# Designing a minibinder against a DUF982 domain-containing protein

The target is a DUF982 domain-containing protein from a Neorhizobium species.

Target sequence: MDNPKVATVKVRLPGEGAYRELTSIVDLADALMKEWPFEGSSPARYRARVKCLDAMNGLCGPEDARTAFIAACREAGIDFVSGWSVCLKRRSEF

Starting binder: SLADIDLGWLVNPEADVGVRPVYDEDKERFLLLVLHKGKLHIGVVTLIEDKERNTWHVDVDFLDGSNVDDKDVQRVMTAALQQLTDAIEDERNQ

Folding the sequences together gives this model.
Amino acid sequence: MDNPKVATVKVRLPGEGAYRELTSIVDLADALMKEWPFEGSSPARYRARVKCLDAMNGLCGPEDARTAFIAACREAGIDFVSGWSVCLKRRSEF
Amino acid sequence: SLADIDLGWLVNPEADVGVRPVYDEDKERFLLLVLHKGKLHIGVVTLIEDKERNTWHVDVDFLDGSNVDDKDVQRVMTAALQQLTDAIEDERNQ
């Protein structure tokens, strides 16, 4: 449970010549913590790191962390491939 | 059961696009069939429900690596995925 799989995200970090495939929570966390090209405060990066930690601890689904990771890539201008994404409204039922 | 969800094609004839979500029982996931200009694209759908924000986050990863730039195609895909998330919520409420 400590390293759940996620749908693949391919990233090309600055200074790398090829896309790397990220397929697990640990892969996402490593990129966010060890290989992220920017220093300083980044709200989406911070949120993604928290979500990865939460997913490792079983506090959220691993796809929540993947979504946050993609948002962090978008914020930082990091080249990534994950297909197409959309945010849809839930029907409210009580 | 999610396998009981049966949605038809959503079509925009002027853009030559049809979109249909289908359930893959073997892998227990939805696929998005996108027929655009006579070519079939198959995307793997990842659904993440955010009950706190009352939203769904939906990722579609196309198996052929397609980049969906066409706004008419995106509009039809969005509508089809909205039907899918609505149907999923309806299935749960039974």
């Amino acid at each position: 449970m400590d390293n759940p799989k996620v749908a693949t995200v391919k990233v090309r970090l600055p200074g790398e010549g090829a896309y790397r495939e990220l397929t697990s929570i640990v892969d996402l966390a490593d990129a966010l913590m060890k290989e992220w090209p920017f220093e300083g405060s980044s709200p989406a990066r911070y949120r993604a790191r928290v979500k990865c930690l939460d997913a490792m601890n079983g506090l959220c689904g691993p796809e929540d962390a993947r979504t946050a990771f993609i948002a962090a890539c978008r914020e930082a201008g990091i080249d990534f491939v994950s297909g197409w994404s959309v945010c849809l409204k839930r029907r409210s039922e009580f | 059961s999610l396998a009981d969800i049966d949605l038809g094609w959503l079509v925009n004839p002027e853009a030559d696009v049809g979109v249909r979500p289908v359930y893959d029982e073997d892998k227990e996931r939805f696929l998005l069939l996108v027929l655009h200009k006579g070519k079939l694209h198959i995307g793997v759908v990842t659904l993440i429900e955010d009950k706190e924000r009352n939203t769904w986050h939906v990722d579609v990863d196309f198996l052929d690596g397609s980049n969906v730039d066409d706004k008419d195609v995106q509009r039809v895909m969005t509508a089809a995925l909205q039907q899918l998330t609505d149907a999923i919520e309806d299935e749960r409420n039974q």

All structures and outcomes here are computed predictions, not experimental measurements.

## Mutant 1

Lys71 to Pro with Glu91 to Tyr leaves predicted binding about the same. Neither of these binder helix positions makes a steady contact with the target before or after, which probably explains the indifference. The starting design stays.

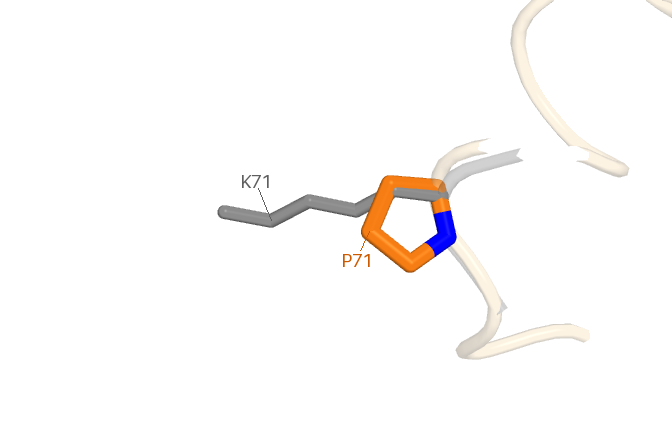
Lys71 to Pro, with the old side chain gray and the new one orange; target residues, blue in these close-ups, are too distant to appear here. The close-ups each come from a single predicted structure, whose polar contacts are dashed; the discussion ignores those that don't recur across predictions.

## Mutant 2

Asp59 to Ser with Asp86 to Leu gives a far better predicted binder. On the binder's strand, Asp59 hydrogen-bonded to target Ser85, whereas serine only grazes that residue and its neighbors. On the helix, Leu86 gives up a salt bridge to target Arg91 but still packs against it.

The pose shifts: binder Ile48 now rests on target Lys5 and Thr23, and binder Asp50 hydrogen-bonds to the Lys5 backbone. Shedding acidic groups may allow this closer fit, though neither substitution can be credited alone. Both are carried forward.

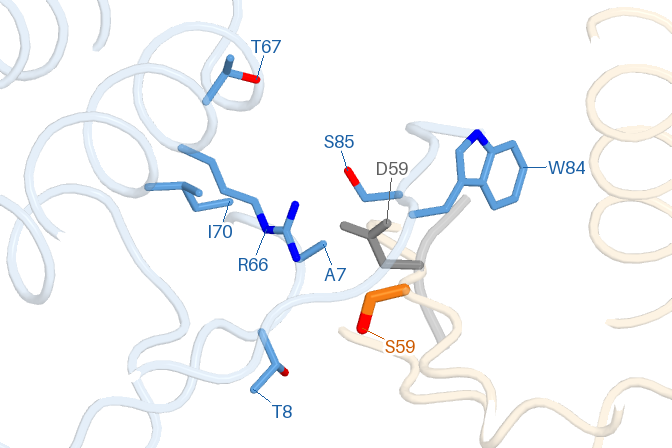
Asp59 to Ser, among target residues including Ala7, Thr8, Arg66, Trp84 and Ser85.

## Mutant 3

Arg53 to His with Glu89 to Asp is expected to hurt. In the binder's loop, histidine still packs on target Pro4, but the salt bridge to target Asp2 becomes a hydrogen bond. The shorter Asp89 forms a salt bridge with target Arg90, losing the glutamate's packing and its hydrogen bond to the target Arg91 backbone. Either trade could be the cost, and mutant 2 remains the best design so far.

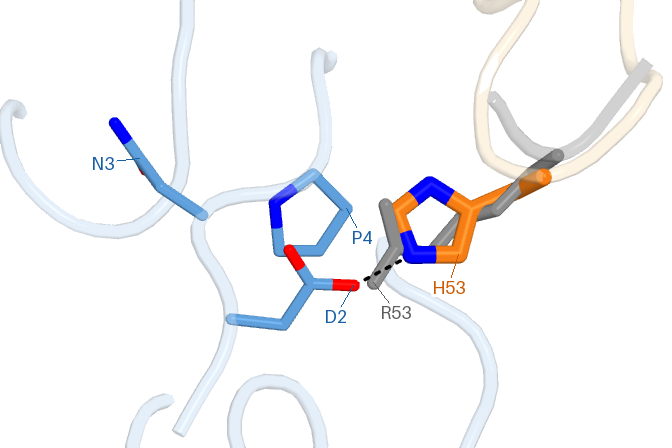
Arg53 to His, beside target Asp2, Asn3 and Pro4.

## Mutant 4

Combining Lys71 to Pro, Gln82 to Glu and Glu89 to Asp makes a much poorer predicted binder. No reliable pose emerges, so the new contacts cannot be read. Binder Gln82 had hydrogen-bonded to the backbone of target Lys89, and glutamate cannot donate such a bond, but the cause is unresolved.

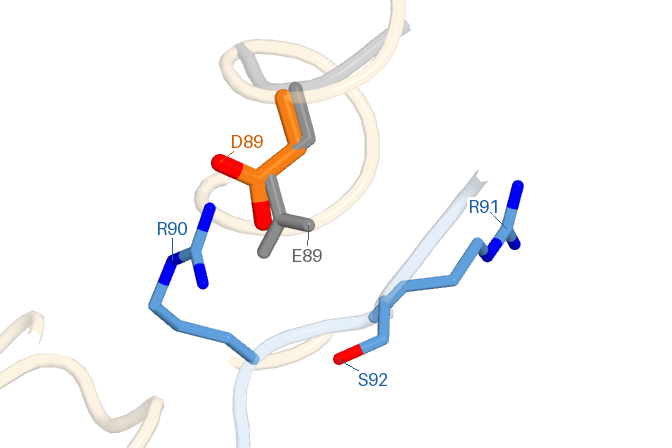
Glu89 to Asp, laid onto the earlier pose near target Arg90, Arg91 and Ser92.

## Mutant 5

For Glu89 to Asp with Asp90 to Phe, the predicted effect is negative. Asp89 again pairs with target Arg90. Phe90 packs on target Phe94 but forfeits the salt bridge to target Arg91, which binder Leu86 also leaves. The aromatic contact apparently does not repay the loosened hold on that arginine.

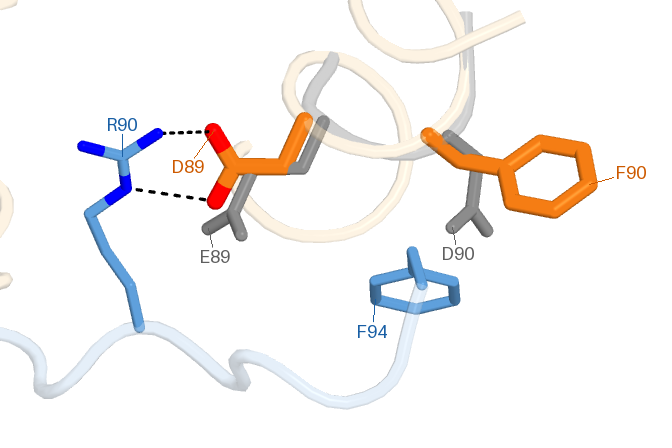
Glu89 to Asp and Asp90 to Phe, with target Arg90 and Phe94.

## Mutant 6

Thr85 to Val with Asp90 to Phe is expected to be a much weaker binder. Valine packs on target Leu88, which threonine only brushed, but Phe90 loses the salt bridge to target Arg91 and finds no lasting partner. Farther away, binder Ile48 leaves target Thr23 and binder Asp50 leaves target Lys5. These losses may outweigh the added hydrophobic packing.

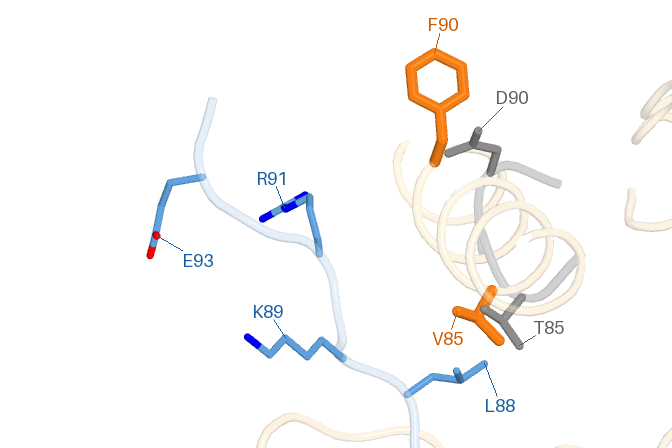
Thr85 to Val and Asp90 to Phe, with target Leu88, Lys89, Arg91 and Glu93.

## Mutant 7

Leu7 to Phe, Glu89 to Asp and Asp90 to Phe together are expected to hurt badly. The complex has no dependable pose. Binder Leu7 lies in a loop without steady target contact, so any effect its replacement adds to the pair from mutant 5 may be indirect.

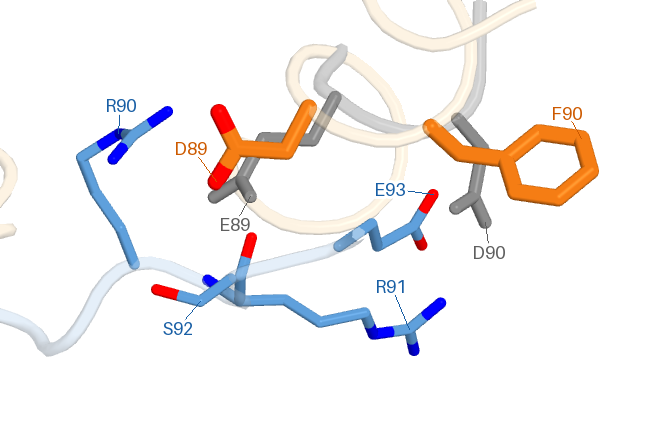
Glu89 to Asp and Asp90 to Phe, laid onto the earlier pose beside target Arg90 through Glu93.

## Mutant 8

Asp61 to Glu with Glu89 to Asp is a better predicted binder. Asp61, on the binder's strand, hydrogen-bonded to the backbone of target Gly83. One methylene longer, glutamate forms a salt bridge with target Lys10 and packs on target Val81. Asp89 makes its familiar salt bridge to target Arg90.

Since Asp89 also appears in several poorer mutants, the extra reach at position 61 is the likelier source of the gain, though it is not tested alone. Both substitutions are kept in the new best design so far.

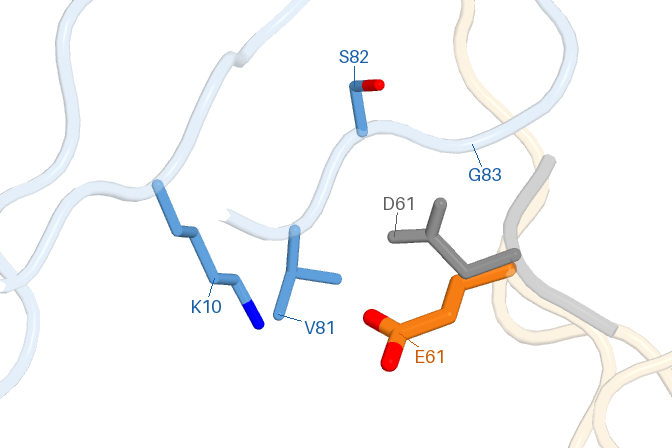
Asp61 to Glu, with target Lys10, Val81, Ser82 and Gly83.

## Mutant 9

Lys51 to Ile with Asp90 to Phe has a strongly negative predicted effect. No trustworthy pose is found. Binder Lys51 only skimmed target Arg90, and binder Asp90 had no steady partner in mutant 8, so the old contacts do not explain the drop.

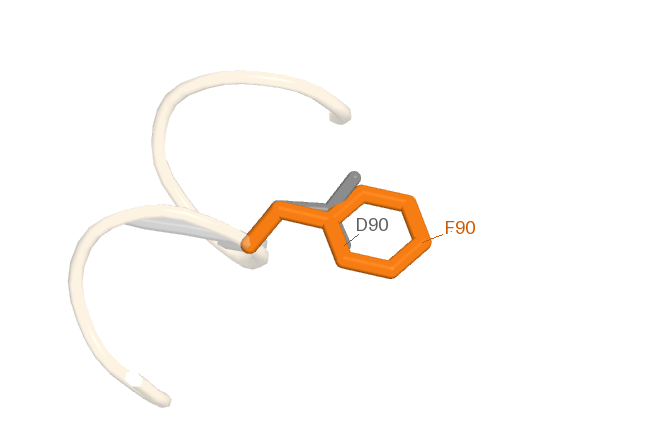
Asp90 to Phe, laid onto the earlier pose, with no target residue near enough to draw.

## Mutant 10

Thr46 to Arg, Ser59 to Asn and Val60 to Ile together are expected to help. Thr46 hardly reached target Thr8; arginine packs on it and forms a salt bridge with target Glu21, despite the like charge of target Lys10 nearby. Where serine made only glancing contacts, the amide of Asn59 hydrogen-bonds to the backbones of target Thr8 and Ser82.

Ile60 keeps valine's backbone pairing and packing with target Trp84, and binder Val58 gains packing on target Val86. Longer side chains seem to suit this part of the surface. All three are carried forward.

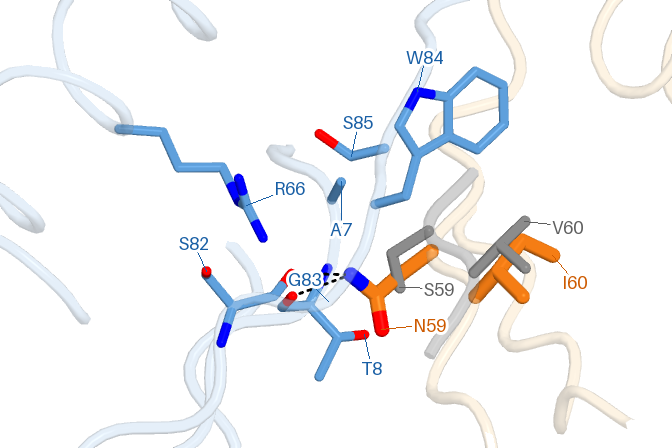
Ser59 to Asn and Val60 to Ile, among target residues including Thr8, Ser82, Trp84 and Ser85.

## Mutant 11

On this new background, Lys51 to Ile with Asp90 to Phe is a poorer predicted binder. Ile51 brushes target Arg90 much as lysine did, and binder position 90 remains unengaged. The contacts offer no explanation, although exposed hydrophobic groups are generally costly. Mutant 10 stays the best design so far.

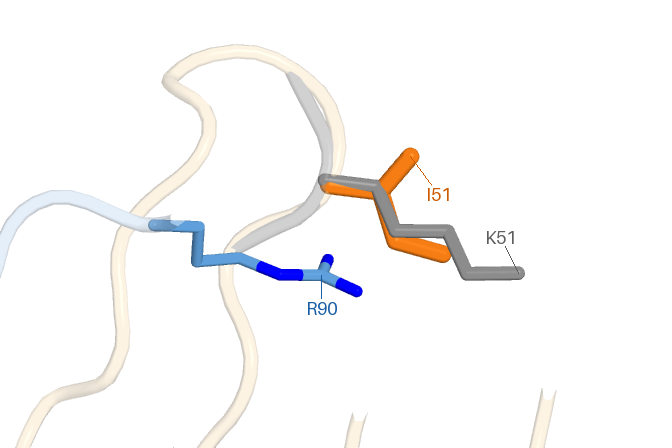
Lys51 to Ile, beside target Arg90.

## Mutant 12

Lys51 to Ile, Arg53 to His and Asn59 to Ser yield what is expected to be a far weaker binder. Both loop positions lose touch with the target, including the salt bridge from Arg53 to target Asp2. Ser59 packs on target Val81 and Ser85 but lacks the asparagine's hydrogen bonds, and binder Arg46 parts from target Glu21. With so many polar links gone, no single substitution can be blamed.

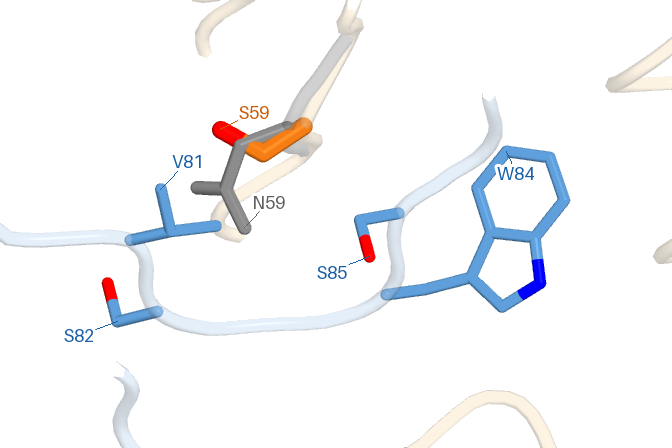
Asn59 to Ser, with target Val81, Ser82, Trp84 and Ser85.

## Mutant 13

Asn54 to Gln with Leu81 to Phe is expected to hurt severely. The binder cannot be placed with confidence. Binder Asn54 paired with the backbone of target Arg90, and binder Leu81 packed on target Trp84. Larger side chains may crowd either site, but that is only an inference.

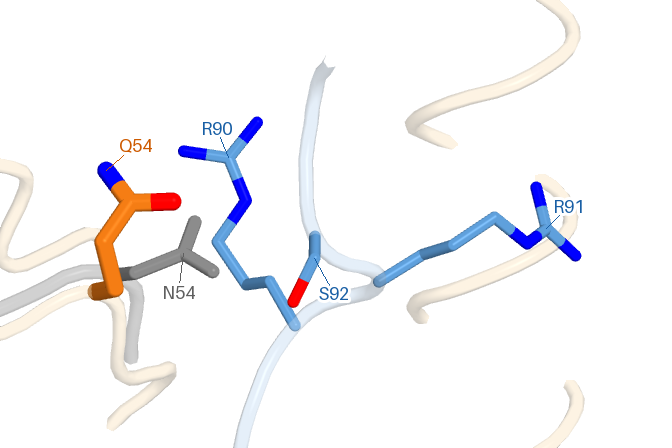
Asn54 to Gln, laid onto the earlier pose near target Arg90, Arg91 and Ser92.

## Mutant 14

The predicted effect of Asn59 to Ser, Ile60 to Val and Asp90 to Phe is sharply negative. Ser59 packs on target Ser85 without the hydrogen bonds to target Thr8 and Ser82. Val60 still holds target Trp84, but binder Val58 loses its packing on target Val86. Position 90 is idle before and after, which points toward the strand.

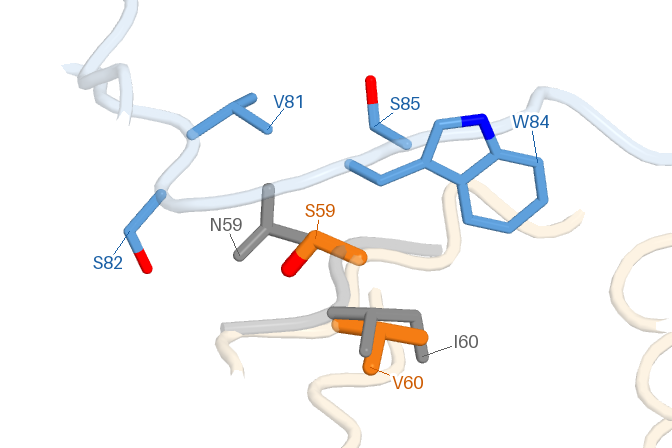
Asn59 to Ser and Ile60 to Val, with target Val81, Ser82, Trp84 and Ser85.

## Mutant 15

Asn59 to Ser and Ile60 to Val alone also make a far poorer predicted binder. The contacts change as in mutant 14, so Phe90 is not needed for that loss. With Arg46 present, the Asn59 and Ile60 pair clearly matters to the prediction. The asparagine's hydrogen bonds are the most visible reason, though the two positions are not separated.

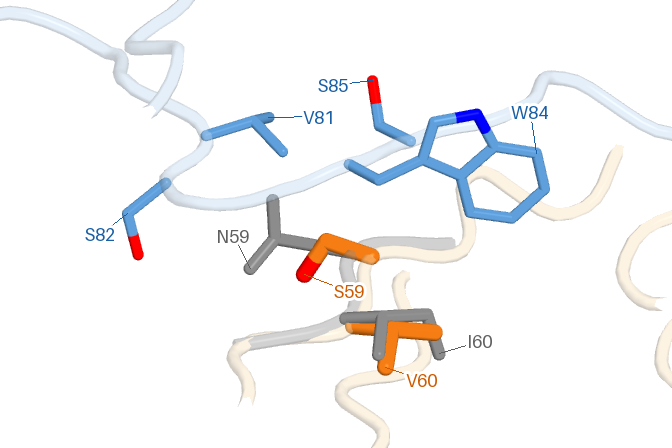
Asn59 to Ser and Ile60 to Val, alongside target Val81, Ser82, Trp84 and Ser85.

## Mutant 16

With Gln82 to Glu and Asp90 to Phe, the predicted effect is neutral. Glu82 packs on target Leu88, which glutamine only grazed, and binder position 90 still has no stable partner. Phe90 thus seems tolerable here, casting suspicion on Ile51 in mutant 11. Neither substitution is kept.

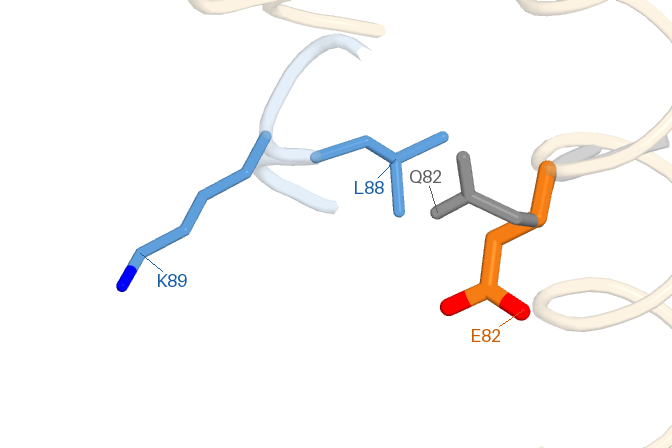
Gln82 to Glu, beside target Leu88 and Lys89.

## Mutant 17

Arg53 to Thr, Asp89 to Gln and Asp90 to Glu produce a much poorer predicted binder. Thr53 loses target Asp2 and Pro4. Gln89 trades the salt bridge to target Arg90 for packing and a backbone hydrogen bond at target Arg91, with which Glu90 forms a salt bridge. The pose shifts, and binder Arg46 leaves target Thr8 and Glu21. The firmer hold on Arg91 apparently cannot offset these losses.

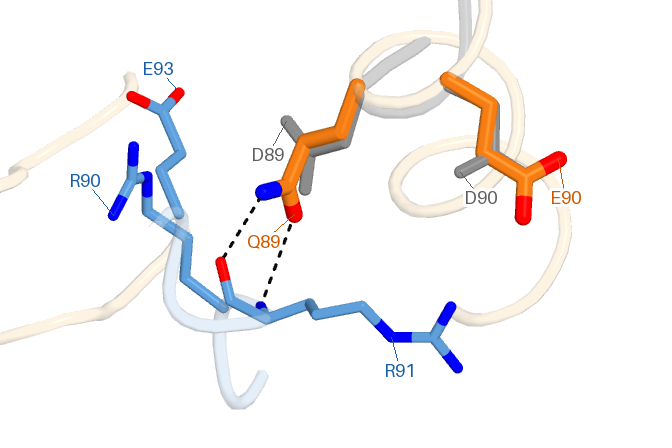
Asp89 to Gln and Asp90 to Glu, with target Arg90, Arg91 and Glu93.

## What this target wants from a binder

The best design overall is mutant 10, a far better predicted binder than the start, with a confidently modelled interface. It carries Thr46 to Arg, Asp59 to Asn, Val60 to Ile, Asp61 to Glu, Asp86 to Leu and Glu89 to Asp.

Final binder: SLADIDLGWLVNPEADVGVRPVYDEDKERFLLLVLHKGKLHIGVVRLIEDKERNTWHVNIEFLDGSNVDDKDVQRVMTAALQQLTLAIDDERNQ

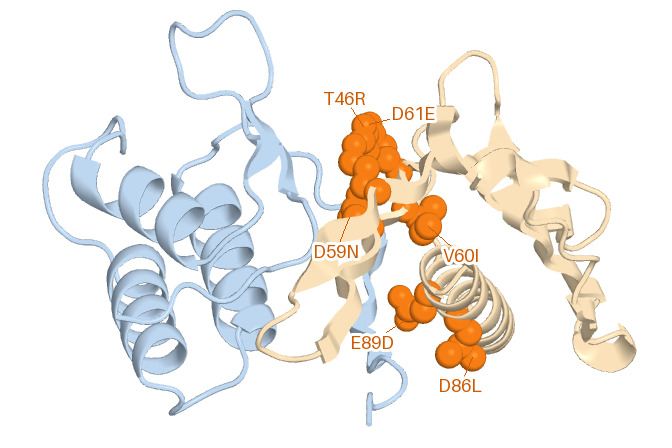
The final complex, with the target pale blue, the binder pale orange and side chains that differ from the start as orange spheres.

The predictions favor a binder strand whose Asn54, Trp56, Val58 and Ile60 pair backbone to backbone with target Arg90, Leu88, Val86 and Trp84. Target Trp84 is covered by binder Gln74 and the hydrophobic Ile60, Met77 and Leu81. Along the strand, the favored combination has an amide at 59 to bond with the target backbone, a branched hydrophobic residue at 60, and an acid at 61 long enough to reach target Lys10.

Around this core, the preferred design matches charges: binder Arg46 with target Glu21, binder Arg53 with target Asp2, and binder Glu49 and Asp89 with target Arg90. Binder Ile48 and Asp50 hold target Lys5, while binder Leu86 packs on target Arg91.

The predictions argue against shortening binder positions 59 and 60 together. Replacing Arg53, placing isoleucine at 51, or enlarging 54 and 81 also looks unfavorable, although each is seen only alongside other substitutions. Phenylalanine at binder position 90 never accompanies a predicted gain.